Designing an antibody Fv against an archaeal MoaD family protein

The target is an archaeal member of the MoaD family of small sulfur carriers. Its site combines a largely hydrophobic patch of strands with neighboring loops and a charged edge.

Target sequence: MGVHVMVKVKVKFFASLRDKYKVREVEVDCDGGLESLMHSLDSKVKGVRRDLFDDEKRTVKDNVLFLLNGVNVKTMKEPIRFKDGDIVSIFPPIAGG

Starting Fv: VH: EVQLVQSGAEVKKPGSSVKVSCKASGGNFSTSIINWVRQAPGQGLEWMGGILVVFGNTNYAQKFQGRVTITADESTSTAYMELSSLRSEDTAVYFCARMGFEDPDNAFIWGQGTMVTVSS VL: QSVLTQPPSASGTPGLRVTISCSGSSSIIEKNDLNWYQHLPGTAPKLLIHSDDKRPSGVPDRFSGSKSGTSASLAISGLQSEDEADYYCAAVEYSRLGQVFGGGTKLTVL

Modelled complex:
Amino acid sequence: MGVHVMVKVKVKFFASLRDKYKVREVEVDCDGGLESLMHSLDSKVKGVRRDLFDDEKRTVKDNVLFLLNGVNVKTMKEPIRFKDGDIVSIFPPIAGG
Amino acid sequence: EVQLVQSGAEVKKPGSSVKVSCKASGGNFSTSIINWVRQAPGQGLEWMGGILVVFGNTNYAQKFQGRVTITADESTSTAYMELSSLRSEDTAVYFCARMGFEDPDNAFIWGQGTMVTVSS
Amino acid sequence: QSVLTQPPSASGTPGLRVTISCSGSSSIIEKNDLNWYQHLPGTAPKLLIHSDDKRPSGVPDRFSGSKSGTSASLAISGLQSEDEADYYCAAVEYSRLGQVFGGGTKLTVL
Repeated sequence: MGVHVMVKVKVKFFASLRDKYKVREVEVDCDGGLESLMHSLDSKVKGVRRDLFDDEKRTVKDNVLFLLNGVNVKTMKEPIRFKDGDIVSIFPPIAGG
Repeated sequence: EVQLVQSGAEVKKPGSSVKVSCKASGGNFSTSIINWVRQAPGQGLEWMGGILVVFGNTNYAQKFQGRVTITADESTSTAYMELSSLRSEDTAVYFCARMGFEDPDNAFIWGQGTMVTVSS
Repeated sequence: QSVLTQPPSASGTPGLRVTISCSGSSSIIEKNDLNWYQHLPGTAPKLLIHSDDKRPSGVPDRFSGSKSGTSASLAISGLQSEDEADYYCAAVEYSRLGQVFGGGTKLTVL
């Protein structure tokens, strides 16, 4: 029997995502991986995976700002590994005004 | 620890332009919004505009549209605000302010301010 | 005219409690995170309250914020002479890359 370590991540939505999802933030448990996070997040916020995740590339969509503790995950050299207490901030593409 | 350090005071003539710099240290400059806010003598804080550094998107207050340009240079972690066609009523202290997305202790940090005096 | 309305001045007695109000439209106050800043002329503004009612590290718990409907309030208990300053509410408009400031309140400690 292995030890299953789940980490707790706070996910904050900004700008138009707050209106779309009717929530400013949620807490989710995941195994530390991005797909695990997106699965857990989608179960609490219906449609978020379709809106924000690129299934083909297995990462967030190019036009979405996805920040781990303020760092854009697309500039990271290594695969994302979430830790307990991490804060994810999500910004949609900025459309005109 | 995030800090914002601004360029020094300037004395300008009417009709000229000024460009104020704001150098960030600590935090993630690319994934922040940098605001420019001014305070004229005896007045309150007045928002001028902002930039989302990573994408370069800007938004300006209507009052300054056409006279203000906000830019950022990621290689030097420096934001700039340029105000053209200066008038005496543009005499003010100009602040840069960070709107970050990490923990709140670093999210809303202000520069020390830059005095710009416009006089003949 | 300021989109967020604050009284231009307030006064309080050392040791007692003072409140400073901030009001505006629901599209500004209710829909956005609200910050409070303390500003001493000649210095940078300092964050006192973020996210409507949260204190950052190092801000004494005698400062508190609240928000209900189209109104928000900064309360200062145990008022001290060094609290004499200008106070601004600000709505954080992420979608517009900026903040909407109230007109400011000059607090005098008598």

All structures and binding effects here are computed, and experiments would be needed to confirm them. Numbering is sequential along each chain.

Initially, heavy-chain Phe101 and light-chain Tyr94 cover target Phe14 and Phe91, while light-chain Asp33 and Asp52 face the target's arginines. Each round mutates the incumbent, the best design so far.

Problem 1. Would one expect heavy-chain T31K+E102N to bind less well than the starting design?

Solution. Yes, far weaker binding is predicted. In CDR-H1, Thr31 rests against target Leu67 and Asn72 and hydrogen-bonds to the Gly70 backbone, while Glu102 in CDR-H3 only grazes the target. The variant has no reliable pose. Lysine may be too long for the threonine's niche, though either mutation could be responsible.

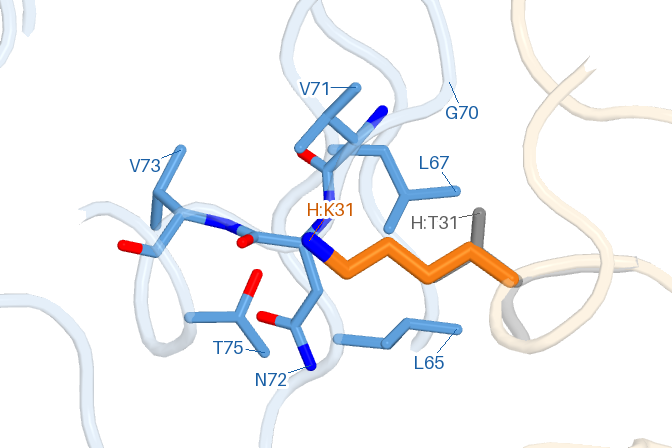
Heavy-chain T31K overlaid on the earlier pose, with the old side chain gray, the new orange, and target residues including Leu67 and Gly70 blue. Each close-up shows one of several predicted models, with close polar atoms joined by dashes; the text follows the consensus of the predictions, so the two can differ.

Problem 2. Is heavy-chain F55Y + light-chain S95D better, worse or the same for predicted binding?

Solution. Better, by prediction, so it becomes the incumbent. The CDR-H2 ring at position 55 shifts from target Leu65 to Ile94, and Asp95 in CDR-L3 keeps serine's contact with target Ala15. Light-chain Lys31 gains a backbone hydrogen bond to target Arg24, but heavy-chain Thr31, Leu52 and Val54 lose some packing. This mixed exchange does not clearly explain the gain.

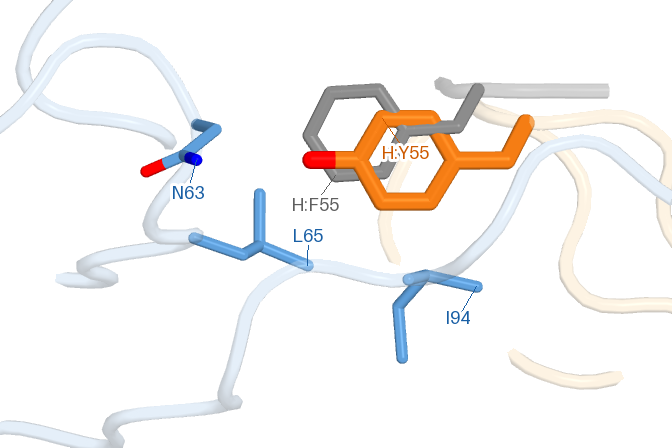
Heavy-chain F55Y beside target Asn63, Leu65 and Ile94.

Problem 3. Is heavy-chain N57Q + light-chain D33E expected to make a better or a worse binder?

Solution. A worse one, as modelled. Heavy-chain position 57 skims target Ile94 either way. In CDR-L1, Asp33 forms salt bridges with target Arg18 and Arg24, whereas glutamate keeps only Arg18, suggesting that reach matters alongside charge.

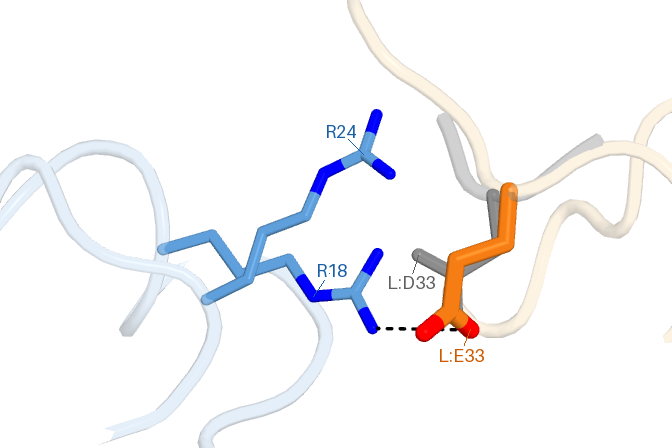
Light-chain D33E with target Arg18 and Arg24.

Problem 4. Should heavy-chain T31E+F101W be expected to weaken binding?

Solution. Yes, a large loss is expected. Phe101 in CDR-H3 nestles among target Phe14, Leu67 and Phe91, and the variant cannot be placed with confidence. Tryptophan may crowd this patch, and glutamate would bring charge beside the target's leucine.

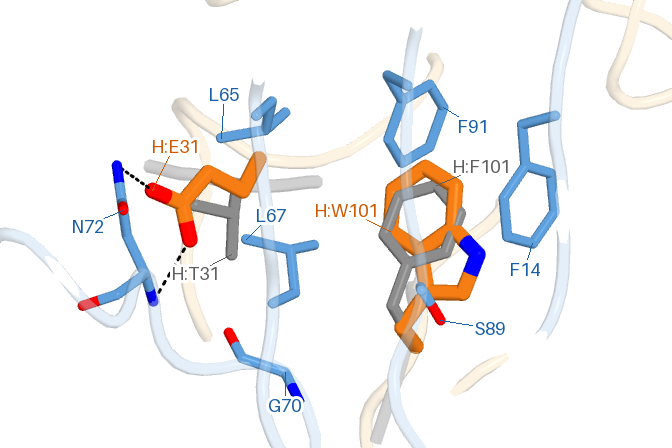
Heavy-chain T31E+F101W near target Phe14, Leu67, Gly70 and Phe91.

Problem 5. How does heavy-chain F101Y + light-chain D95F compare with the incumbent?

Solution. Its predicted binding is far worse, with no dependable pose. A hydroxyl may be costly to bury in the target's hydrophobic patch, or phenylalanine too bulky beside target Ala15.

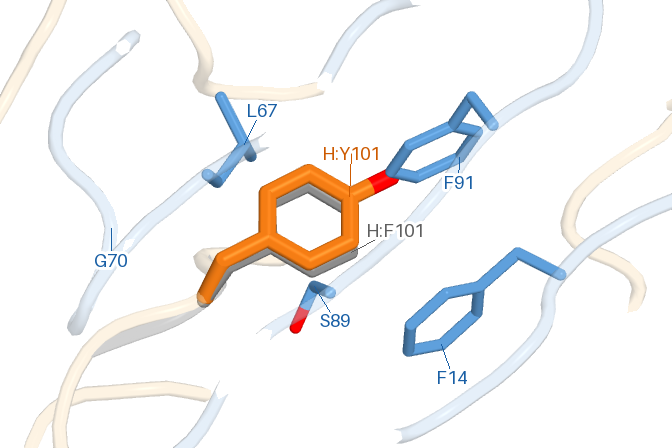
Heavy-chain F101Y overlaid on the earlier pose, among target Phe14, Leu67 and Phe91.

Problem 6. Does light-chain D33F+D52S help or hurt modelled binding?

Solution. It is predicted to hurt greatly. Asp33 and Asp52, the latter in CDR-L2, both pair with target Arg24, and Asp33 also holds target Arg18. Removing both negative charges plausibly explains why no convincing pose emerges.

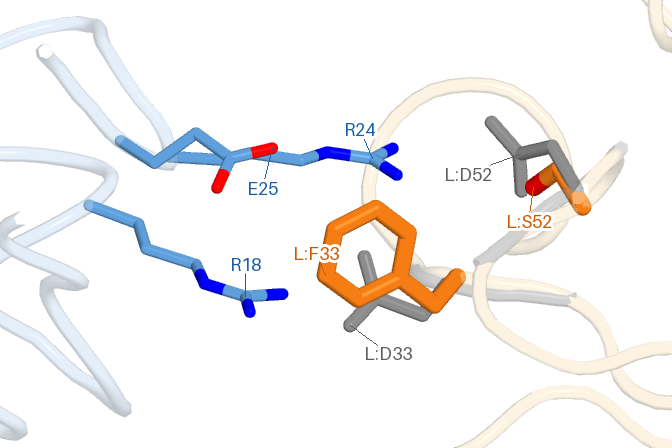
Light-chain D33F+D52S overlaid on the earlier pose, by target Arg18 and Arg24.

Problem 7. Is heavy-chain T31W + light-chain D33Q expected to bind less well than the incumbent?

Solution. Yes, it is predicted to bind far less well, and the pose is uncertain. A large ring replaces the threonine that bonds to target Gly70, while neutral glutamine cannot form salt bridges with the target's arginines. Either change might suffice.

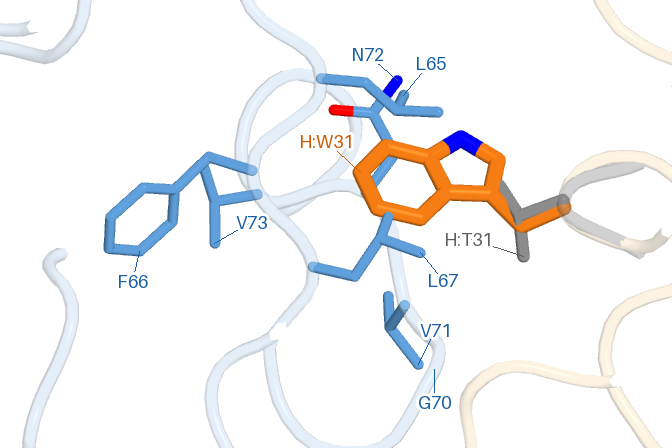
Heavy-chain T31W overlaid on the earlier pose, near target Leu67, Gly70 and Asn72.

Problem 8. Is heavy-chain Y55R + light-chain D33S better than the incumbent, worse or the same?

Solution. Worse, as computed. The new arginine retains packing against target Ile94 and hydrogen-bonds to the backbones of target Asn63 and Pro92. The serine, however, trades the salt bridges for a hydrogen bond to target Arg24, and light-chain Asn32 loses its backbone bond there. The light-chain losses seem to outweigh the heavy-chain gains.

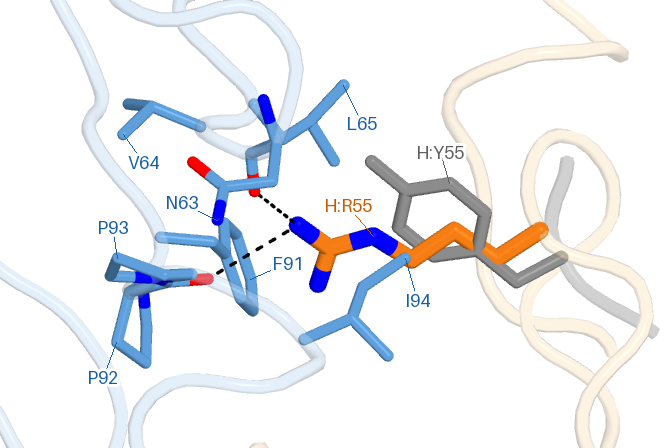
Heavy-chain Y55R with target Asn63, Pro92 and Ile94.

Problem 9. Is heavy-chain L52I+Y55F predicted to give a better or a worse binder?

Solution. Neither; predicted binding is comparable, and the incumbent stays. In CDR-H2, Ile52 reaches target Phe91, and Phe55 contacts target Leu65 and Ile94. These hydrophobic swaps appear tolerated, but their added contacts bring no clear benefit.

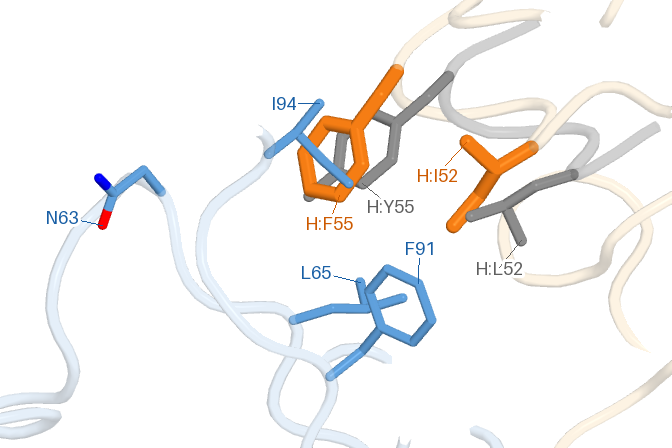
Heavy-chain L52I+Y55F beside target Leu65, Phe91 and Ile94.

Problem 10. Is heavy-chain Y55Q + light-chain D52H expected to bind less well?

Solution. Yes, a steep drop is predicted. Glutamine only brushes target Ile94, where tyrosine packs, and histidine scarcely meets target Arg24, where aspartate forms a salt bridge. Both losses may contribute.

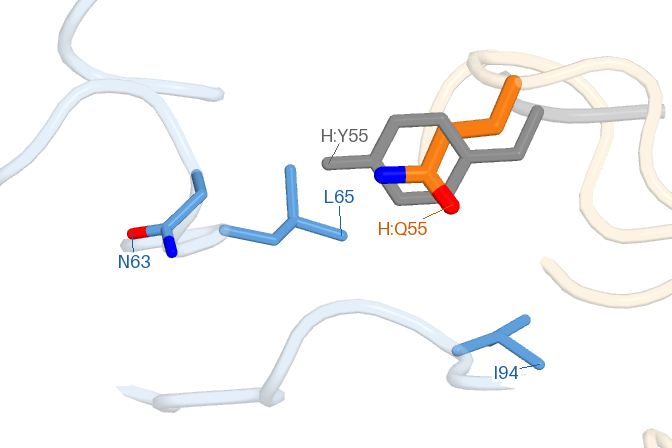
Heavy-chain Y55Q near target Leu65 and Ile94.

Problem 11. Is computed binding better, worse or unchanged with heavy-chain E102T + light-chain L97Y?

Solution. Better, by prediction, and both mutations carry forward. Where glutamate hardly engages, heavy-chain Thr102 packs against target Asn69 and Ile87 and hydrogen-bonds to target Ser89 and the Gly70 backbone, with a further backbone bond to target Lys12. Neighboring heavy-chain Phe101 regains a backbone bond to target Ser89. Light-chain position 97 makes no lasting contact either way, so the compact, polar threonine is the likelier cause, though it is not tested alone.

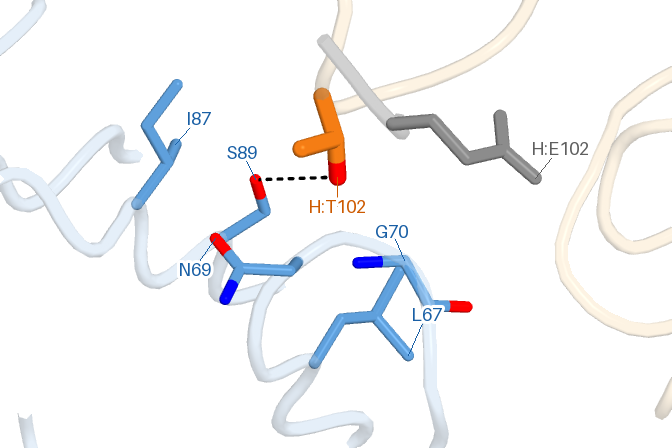
Heavy-chain E102T among target Asn69, Gly70, Ile87 and Ser89.

Problem 12. Does heavy-chain Y55A + light-chain Y94F improve or impair the new incumbent?

Solution. It severely impairs modelled binding, leaving no trustworthy pose. Alanine removes the ring lying against target Ile94. Light-chain Tyr94, which contacts target Phe14, Ala15, Arg18 and Phe91, loses its hydroxyl. The effects cannot be separated.

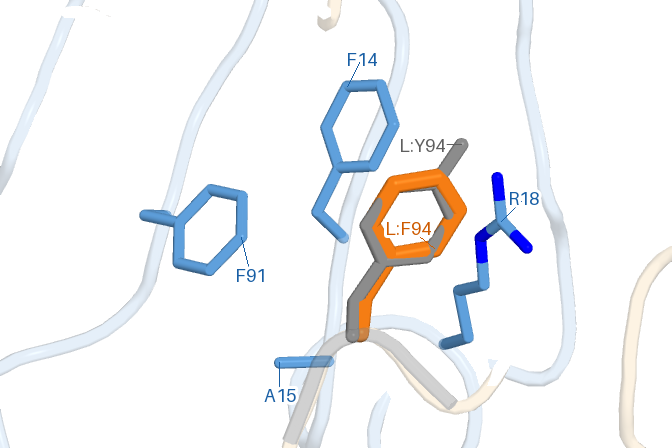
Light-chain Y94F with target Phe14, Ala15, Arg18 and Phe91.

Problem 13. Would one expect heavy-chain Y55H + light-chain Y94F to lower affinity?

Solution. Yes, far lower affinity is expected. Histidine still meets target Ile94, while phenylalanine keeps target Phe14 and Ala15 but loses Arg18 and Phe91. Suspicion falls on the recurring Y94F, although heavy-chain Tyr55 is again replaced too.

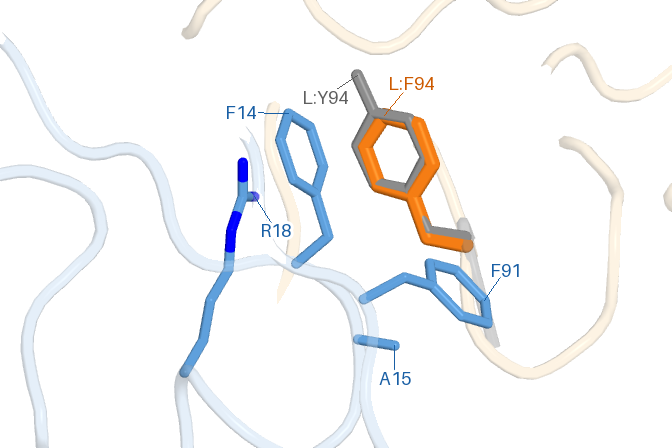
Light-chain Y94F beside target Phe14, Ala15, Arg18 and Phe91.

Problem 14. Where does heavy-chain T31L+Y55F stand against the incumbent?

Solution. Far lower in predicted binding, without a settled pose. Because Y55F is tolerated in round 9, the leucine is the stronger suspect: it is larger than threonine and has no hydroxyl to offer target Gly70.

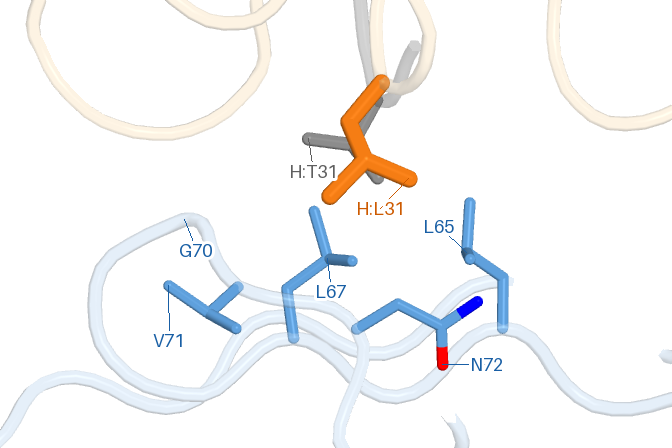
Heavy-chain T31L near target Leu67 and Gly70.

Problem 15. Is heavy-chain T31V+F101V expected to make a stronger or a weaker binder?

Solution. A much weaker one is predicted, and its placement is unresolved. Valine matches threonine's size but cannot supply its side-chain hydrogen bond, and it probably covers target Phe14, Leu67 and Phe91 less fully than phenylalanine does.

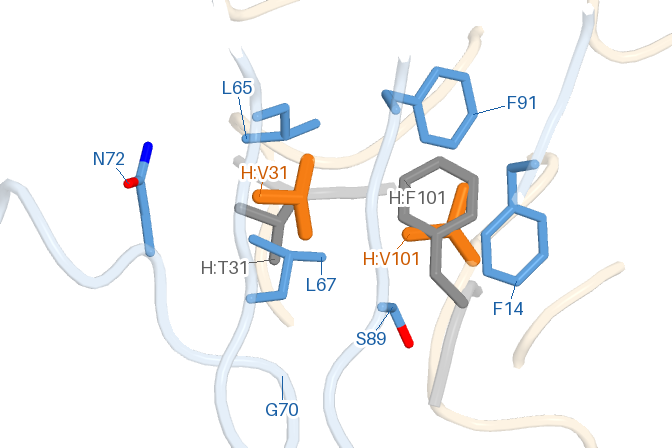
Heavy-chain T31V+F101V with target Phe14, Leu67, Gly70 and Phe91.

Problem 16. Would one expect heavy-chain V54I + light-chain Y94W to bind less well?

Solution. No, better binding is predicted, and both mutations are kept. Isoleucine maintains valine's contact with target Leu65. Tryptophan lies against target Phe14 and Ala15 but gives up Arg18 and Phe91, just as phenylalanine does in round 13, so contacts alone do not explain the outcome. The larger side chains may bury more surface.

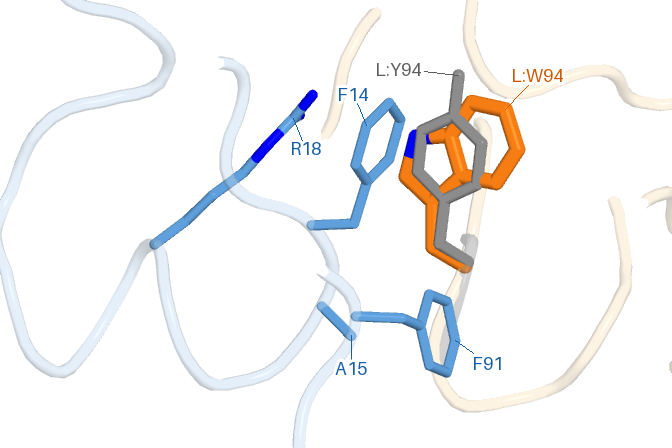
Light-chain Y94W with target Phe14, Ala15, Arg18 and Phe91.

The best design overall carries heavy-chain V54I+F55Y+E102T and light-chain Y94W+S95D+L97Y. It is predicted to bind far better than the start, with a confidently modelled interface.

Final Fv: VH: EVQLVQSGAEVKKPGSSVKVSCKASGGNFSTSIINWVRQAPGQGLEWMGGILVIYGNTNYAQKFQGRVTITADESTSTAYMELSSLRSEDTAVYFCARMGFTDPDNAFIWGQGTMVTVSS VL: QSVLTQPPSASGTPGLRVTISCSGSSSIIEKNDLNWYQHLPGTAPKLLIHSDDKRPSGVPDRFSGSKSGTSASLAISGLQSEDEADYYCAAVEWDRYGQVFGGGTKLTVL

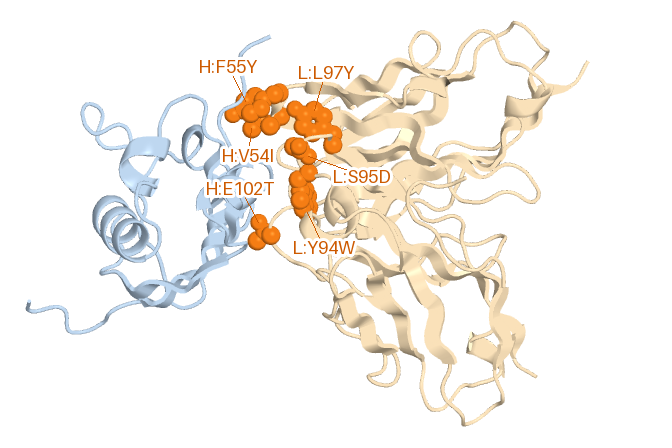
The final complex, with the target pale blue, the binder pale orange and the changed side chains as orange spheres.

On the target's hydrophobic surface, the predictions favor heavy-chain Phe101 covering Phe14, Leu67 and Phe91, a branched aliphatic residue at heavy-chain 54 against Leu65, and tyrosine or phenylalanine at heavy-chain 55 against Ile94. Light-chain 94 does best with tryptophan or tyrosine. Around target Gly70 they favor small hydrogen-bonding side chains, namely heavy-chain Thr31 and Thr102, and opposite the target's arginines they favor short acids, light-chain Asp33 and Asp52.

Since every round pairs mutations, these individual preferences remain inferences. With that caution, the predictions argue against replacing heavy-chain Thr31 or Phe101, neutralizing light-chain Asp33 or Asp52, lengthening that Asp33, or putting phenylalanine at light-chain 94.